User: What surface does this nanobody cover on its target, a MATH domain-containing protein from Escallonia rubra?

Target: MKIESFSLLRASKIEKYVSDASGMPCRFDHMKSEGGFDRFLPLETFNTSNGFLDDNDSCILGIELSVLRDTGEGEYLSIIKDLKTNTFTWTIPKFSDMEDGKKWSDQFNVGGDDYPWFLCLYPKGYGNSHGKSISLYLYFNKTIPEGGKLYAEYKLRIKNHSGDRKKHCVKEDHFWFSPESYYSKGFEDFVALSSLKDQGLKLNDTLIVEVEITFMAVVRGLN

Starting nanobody: EVQLVESGGGLVQPGGSLRLSCAASGVILDVLAVGWFRQAPGKGREFVATHNTIFSNGRTNYADSVKGRFTISRDNAGNSVYLQMNSLRAEDTAVYYCLFRFIPAGSPGLSKDYWGQGTQVTVSS

Structure prediction before any mutation:
Amino acid sequence: MKIESFSLLRASKIEKYVSDASGMPCRFDHMKSEGGFDRFLPLETFNTSNGFLDDNDSCILGIELSVLRDTGEGEYLSIIKDLKTNTFTWTIPKFSDMEDGKKWSDQFNVGGDDYPWFLCLYPKGYGNSHGKSISLYLYFNKTIPEGGKLYAEYKLRIKNHSGDRKKHCVKEDHFWFSPESYYSKGFEDFVALSSLKDQGLKLNDTLIVEVEITFMAVVRGLN
Amino acid sequence: EVQLVESGGGLVQPGGSLRLSCAASGVILDVLAVGWFRQAPGKGREFVATHNTIFSNGRTNYADSVKGRFTISRDNAGNSVYLQMNSLRAEDTAVYYCLFRFIPAGSPGLSKDYWGQGTQVTVSS
Repeated sequence: MKIESFSLLRASKIEKYVSDASGMPCRFDHMKSEGGFDRFLPLETFNTSNGFLDDNDSCILGIELSVLRDTGEGEYLSIIKDLKTNTFTWTIPKFSDMEDGKKWSDQFNVGGDDYPWFLCLYPKGYGNSHGKSISLYLYFNKTIPEGGKLYAEYKLRIKNHSGDRKKHCVKEDHFWFSPESYYSKGFEDFVALSSLKDQGLKLNDTLIVEVEITFMAVVRGLN
Repeated sequence: EVQLVESGGGLVQPGGSLRLSCAASGVILDVLAVGWFRQAPGKGREFVATHNTIFSNGRTNYADSVKGRFTISRDNAGNSVYLQMNSLRAEDTAVYYCLFRFIPAGSPGLSKDYWGQGTQVTVSS
């Protein structure tokens, strides 16, 4: 059985332990980039009413990681576990009256008060998308310390007004926000302007823009 | 390419004042934030002050340790940022770095932080 978050750990080159079912740590470094268990949990224990399976025959697998320094080097990874308010909705009335150029949502927090975000919209598009499509971006509004990184998995949406989730225009991505990369990520060609009415994304000249941040992790240098 | 140059640092006695300046070279459009950070010996870089222009009325924030003593400002053209530091204390001794955050030309929606090289402030009796 594979741990769902394991590929994230390898991509970040995190050098540390996970707890096994017995509580014993498993060490990783550049020499040992993989770890796991041939016998993670007996099937009988897994299939009983021990709380591993929900009513839909599904389970949640998770890991905790710590990066330890031997002599003042290394990184500390923290997974942001409390994403109860992980969605921000931005209702834009009078869409056709919006000026060309970028527009900002209100600031919102996901992952706590230390993680402020904005949505950035180009209602008439930018660059090769200008006059053709909406451009839409997620923006992290706090300086990340040198050596730090913020990882997020997110879905950007322009919602269908019928309430049918399958009719929303959705694009999902992941990104490492850092001083070495960028503080924003998104889509220059999110959805065609000509499609807004036909796809039910604009009603009474109103657009509903939304972001759902489904996962967050922070890398910090140990001093 | 944009370069940031800090000036105005130096040696000052406790209770004294300094004014730091940071000038950006080149044409900077779409500035989203400006700020000052500092790094004392053996410590990480810490927040001092910011002014964020994404908010419709702008928003200025200060670290609790400098509130009421330090004031961030910009010139009218927006290419320079200043830090007025009054009532200086020994604990304010650090290298001070300016920060500009903006969206580079040709990279819409892709904002980035730009840092100066730092200016030394030393407060000693």

Reply: It covers a tyrosine-rich patch of strands and loops, including target W104, F118, Y137, Y139, Y182 and Y183. Numbering is sequential along each chain, not by an antibody scheme. All structures and binding changes here are computed, not observed.

User: Say what N52D+P108G in the binder does to the interaction.

Reply: It is predicted to tighten it, making this candidate the current lead. In CDR2, D52 keeps the hydrogen bond to target N141. In CDR3, G108 gives up proline's contact with target Y126 but keeps its backbone bond to Y137, while binder S107 gains target Y182. Glycine's flexibility may help the loop settle, though neither substitution is isolated.

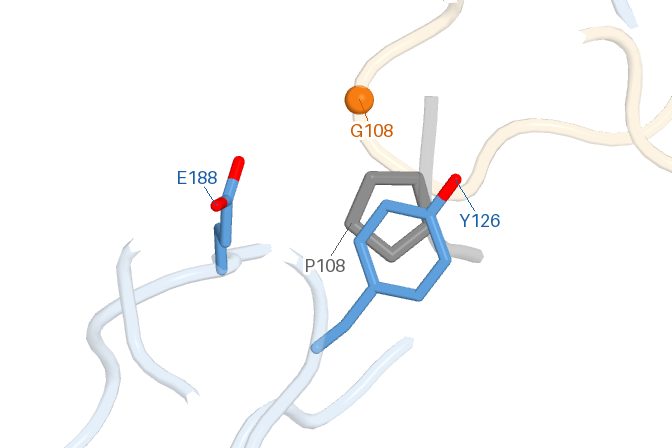
P108G near target Y126 and E188, with the old binder overlaid on the new pose: old side chain gray, new orange, target residues blue. Each close-up shows one of several predicted models, with close polar atoms joined by dashes; the text goes by what most predictions agree on, which may be fewer bonds.

User: Does L99A+D113L leave binding unchanged?

Reply: No, predicted binding goes down. Both lie in CDR3. A99 loses a marginal contact with target T143. L113 still rests against target Y183 but cannot hydrogen-bond to it as aspartate does, and binder K112 loses its bond to target S181's backbone.

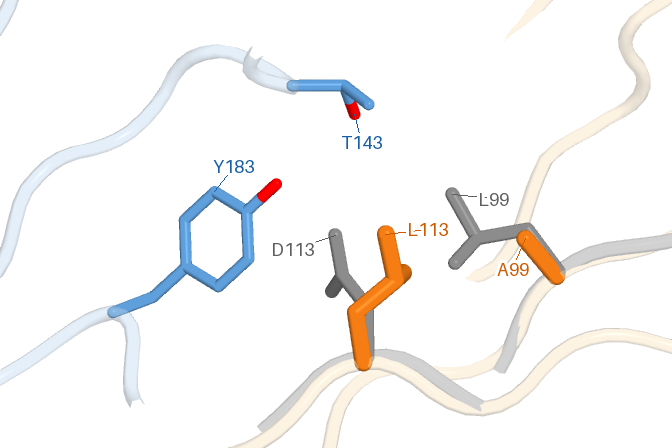
D113L and L99A with target T143 and Y183.

User: My colleague thinks L99G+G109L binds more poorly than the current lead. Is that true?

Reply: Yes, far more poorly by prediction, and no reliable pose emerges. In the current lead, L99 grazes target T143, and G109 in CDR3 lies beside target Y126, Y137 and S184. Leucine may crowd that spot, or glycine at 99 may destabilize the loop's base.

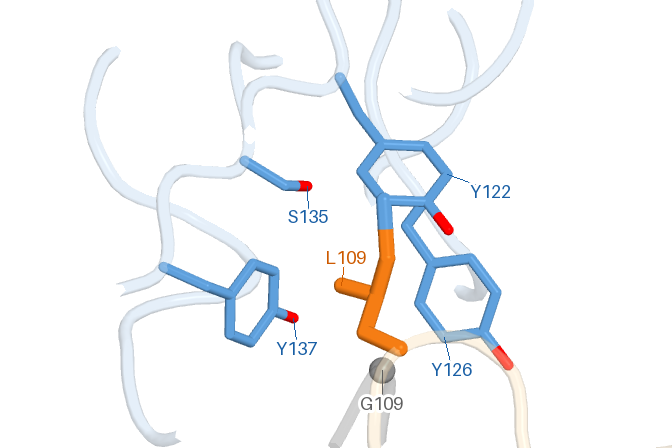
G109L among target Y122, Y126 and Y137.

User: What does G108D+D113I do to the interaction?

Reply: It loosens it in the model. D108 keeps the backbone bond to target Y137 but brings negative charge near target E188, probably a repulsion. I113 touches target Y183 without hydrogen-bonding. Binder R101 gains a bond to Y183's backbone, but D52's bond to target N141 goes, as do the I54 contact and R101 bond with target Y139.

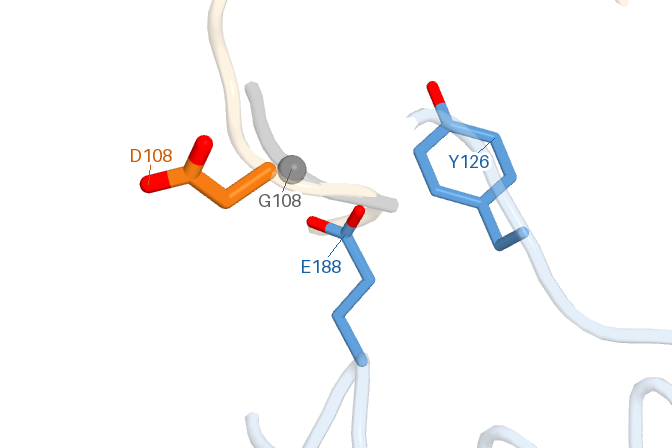
G108D near target Y126 and E188.

User: Is binding unchanged with S111Q+K112Q?

Reply: No, predicted binding drops sharply, leaving the pose uncertain. In the current lead's CDR3, S111 lies against target Y139, pairs backbones with Y183 and hydrogen-bonds to S184. K112 touches target Y182 and bonds to S181's backbone. Glutamines may fit this close network poorly.

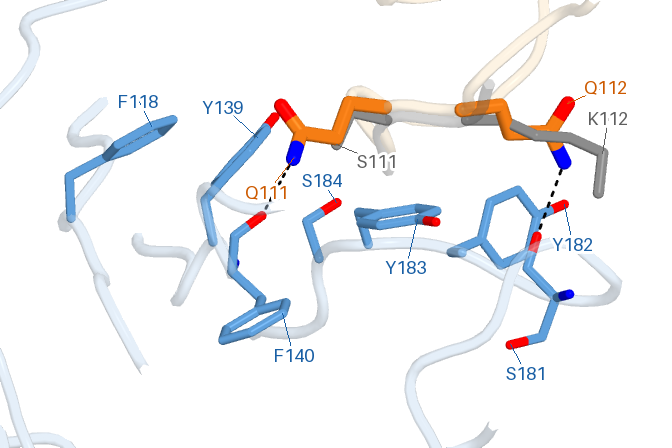
S111Q and K112Q with target Y139 and S181 through S184.

User: Is my colleague right that I54L+G108I binds more weakly?

Reply: Yes, it is predicted to be much weaker, with no dependable placement. I54 in CDR2 normally nestles against target W104, F118 and Y139, and leucine's different branching may not suit them. Alternatively, isoleucine at 108 may hinder the backbone bond to target Y137.

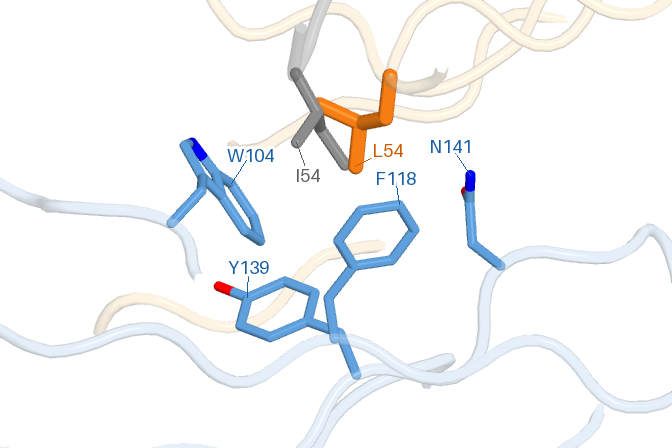
I54L with target W104, F118 and Y139.

User: Say what L32M+R59I does.

Reply: It greatly loosens the modelled interaction. M32 in CDR1 still meets target W104 and Y139, and I59 in CDR2 loses only a faint contact with target Q107. Yet the pose shifts, separating binder R101 from target F140's backbone, I103 from K102, and S107 from Y182. The local contacts don't explain that shift.

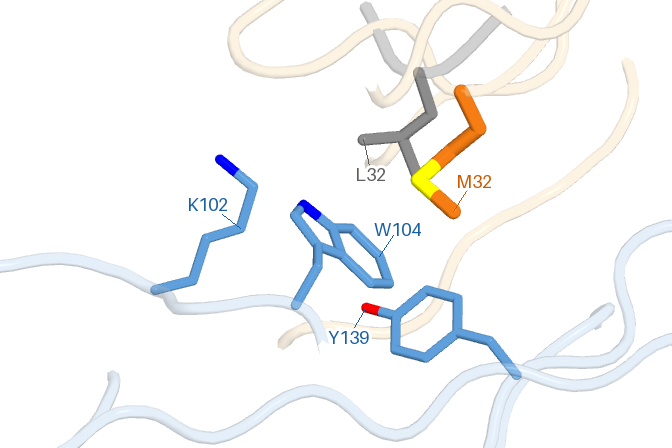
L32M with target K102, W104 and Y139.

User: Does G109I+D113V leave binding as it is?

Reply: No, computed binding falls steeply, without a credible pose. Isoleucine adds bulk where glycine skims target Y126, Y137 and S184, and valine cannot supply aspartate's hydrogen bond to target Y183. Either could contribute.

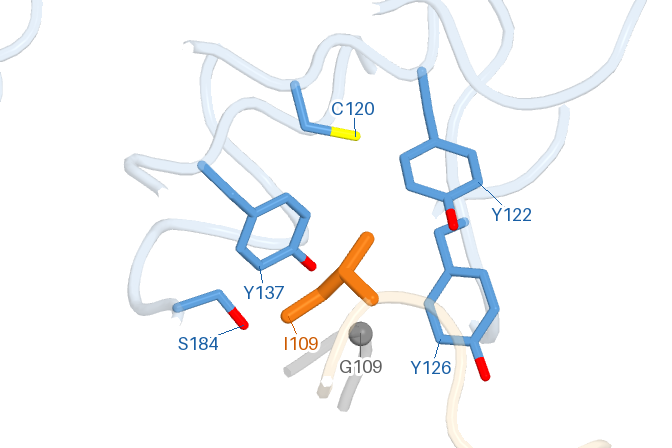
G109I among target Y122, Y126, Y137 and S184.

User: My colleague expects D52N+N57G to bind more poorly. Is that so?

Reply: No, it is predicted to bind more strongly and becomes the current lead. The restored N52 still bonds to target N141. Position 57 in CDR2 has no lasting target contact either way, but nearby F55 picks up target Q107. Glycine may ease the loop's shape, though the reversion could also matter.

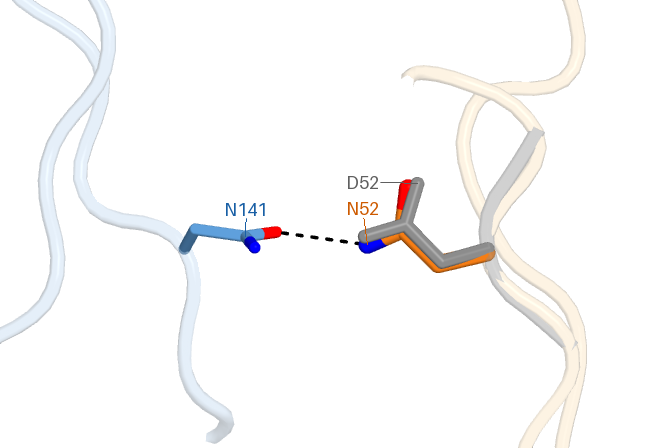
D52N beside target N141.

User: What does S107L+G109Y do to the interaction?

Reply: It loosens it substantially, according to the prediction. L107 in CDR3 leaves target Y182 and only brushes Y126. Y109 gains contacts with target Y126 and Y137 and a backbone bond to S184. However, binder G108's backbone bond moves from Y137 to Y126, and L110 loses target Y137 and K185. The added bulk seems to displace its neighbors.

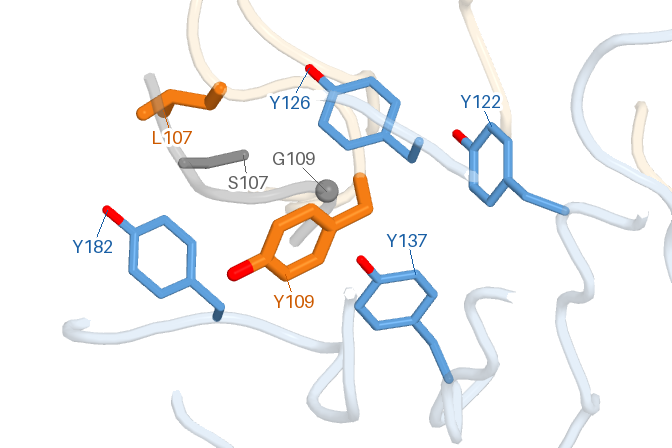
G109Y and S107L with target Y126, Y137 and Y182.

User: Does I103S+S111Y leave binding unchanged?

Reply: No, expected binding goes down. S103 in CDR3 loses isoleucine's contact with target K102. Y111 keeps its backbone bonds and reaches target W104, but lacks serine's side-chain bond to S184. Binder G109 gains a backbone bond to target Y126, while F55 loses target Q107 and R101 loses K142's backbone.

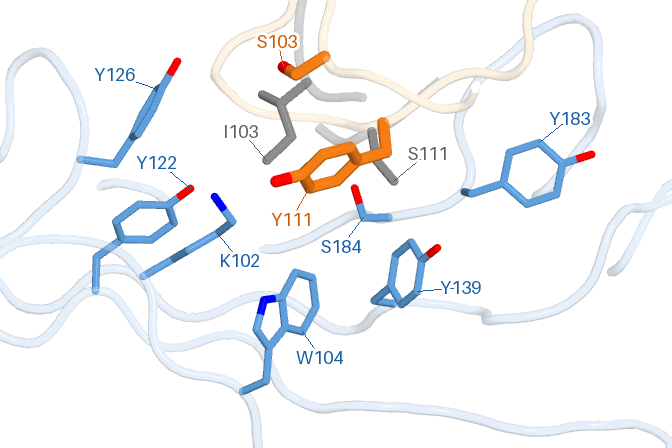
S111Y and I103S with target K102, W104, Y139 and S184.

User: Is it true, as my colleague thinks, that L110V+S111M binds less well?

Reply: Yes, far less well by prediction, with the pose unresolved. In the current lead's CDR3, L110 spans target Y137, Y182 and K185. Valine is shorter, and methionine lacks serine's hydroxyl for target S184, so both could disturb this stretch.

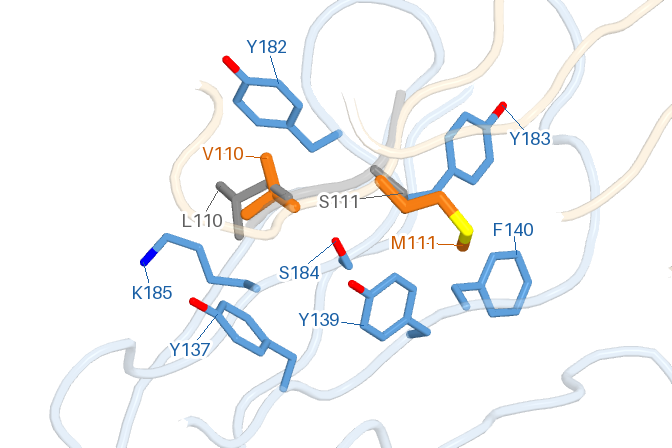
S111M and L110V with target Y137, Y139, Y182 and S184.

User: Say what I103L+L110T does.

Reply: It weakens the predicted interaction severely, and no convincing pose remains. Leucine reshapes the side chain resting on target K102. Threonine is smaller and more polar than L110, plausibly a poor match for the rings of target Y137 and Y182.

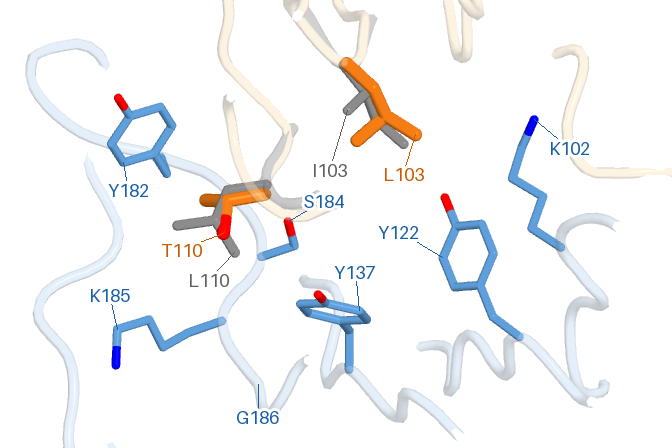
L110T and I103L with target K102, Y137, Y182 and K185.

User: Is binding unchanged with L32I+L110V?

Reply: No, modelled binding goes far down. I32 retains target W104 and Y139. V110 keeps target Y137 and Y182 but trades K185 for S184, while binder F55 loses target Q107 and S107 loses Y182. Leucine's reach may matter, though the changes at 110 never come alone.

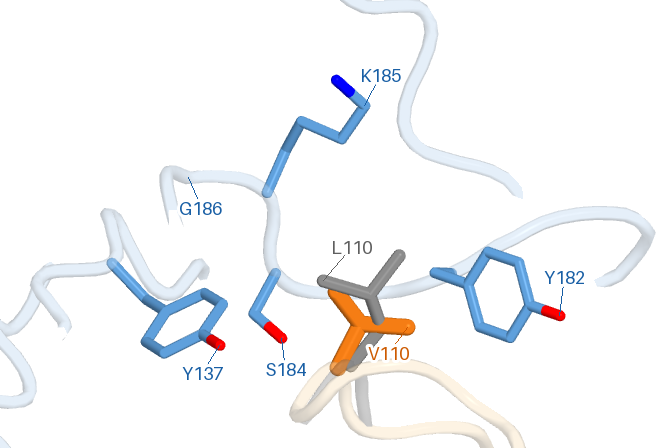
L110V with target Y137, Y182, S184 and K185.

User: Which design is best overall, and what does this target want?

Reply: The best carries N57G+P108G, with position 52 back to asparagine. Its modelled interface is confident, and it is predicted to bind far better than the start.

Final nanobody: EVQLVESGGGLVQPGGSLRLSCAASGVILDVLAVGWFRQAPGKGREFVATHNTIFSGGRTNYADSVKGRFTISRDNAGNSVYLQMNSLRAEDTAVYYCLFRFIPAGSGGLSKDYWGQGTQVTVSS

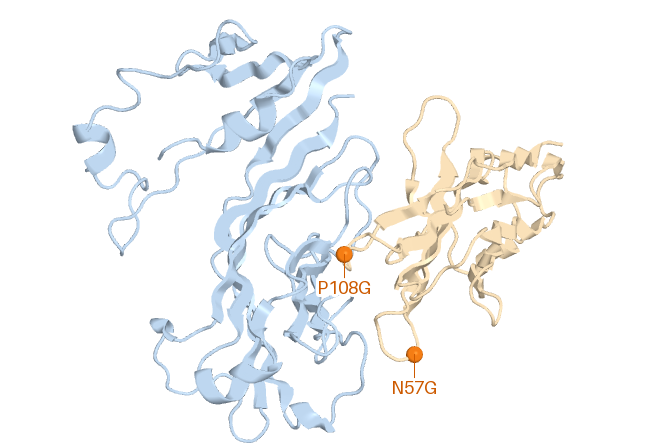
The final complex, target pale blue and binder pale orange, with changes from the start as orange spheres.

Substitutions come in pairs, so single-position preferences are inferences. The predictions favor hydrophobic binder L32, I54 and F55 over the target's W104, F118 and Y139 patch, I103 against target K102, and leucine at 110 across target Y137, Y182 and K185.

They also favor keeping the binder's polar links: D30's salt bridge to target K102, asparagine or aspartate at 52 for N141, R101 for Y139 and the nearby backbone, a small hydroxyl at 111 for S184, K112 for S181, and aspartate at 113 for Y183. Glycine appears to suit 57, 108 and 109.

The predictions argue against bulk at binder 109 or 111, shorter side chains at 110, hydrophobic replacements at 113, and negative charge at 108 near target E188.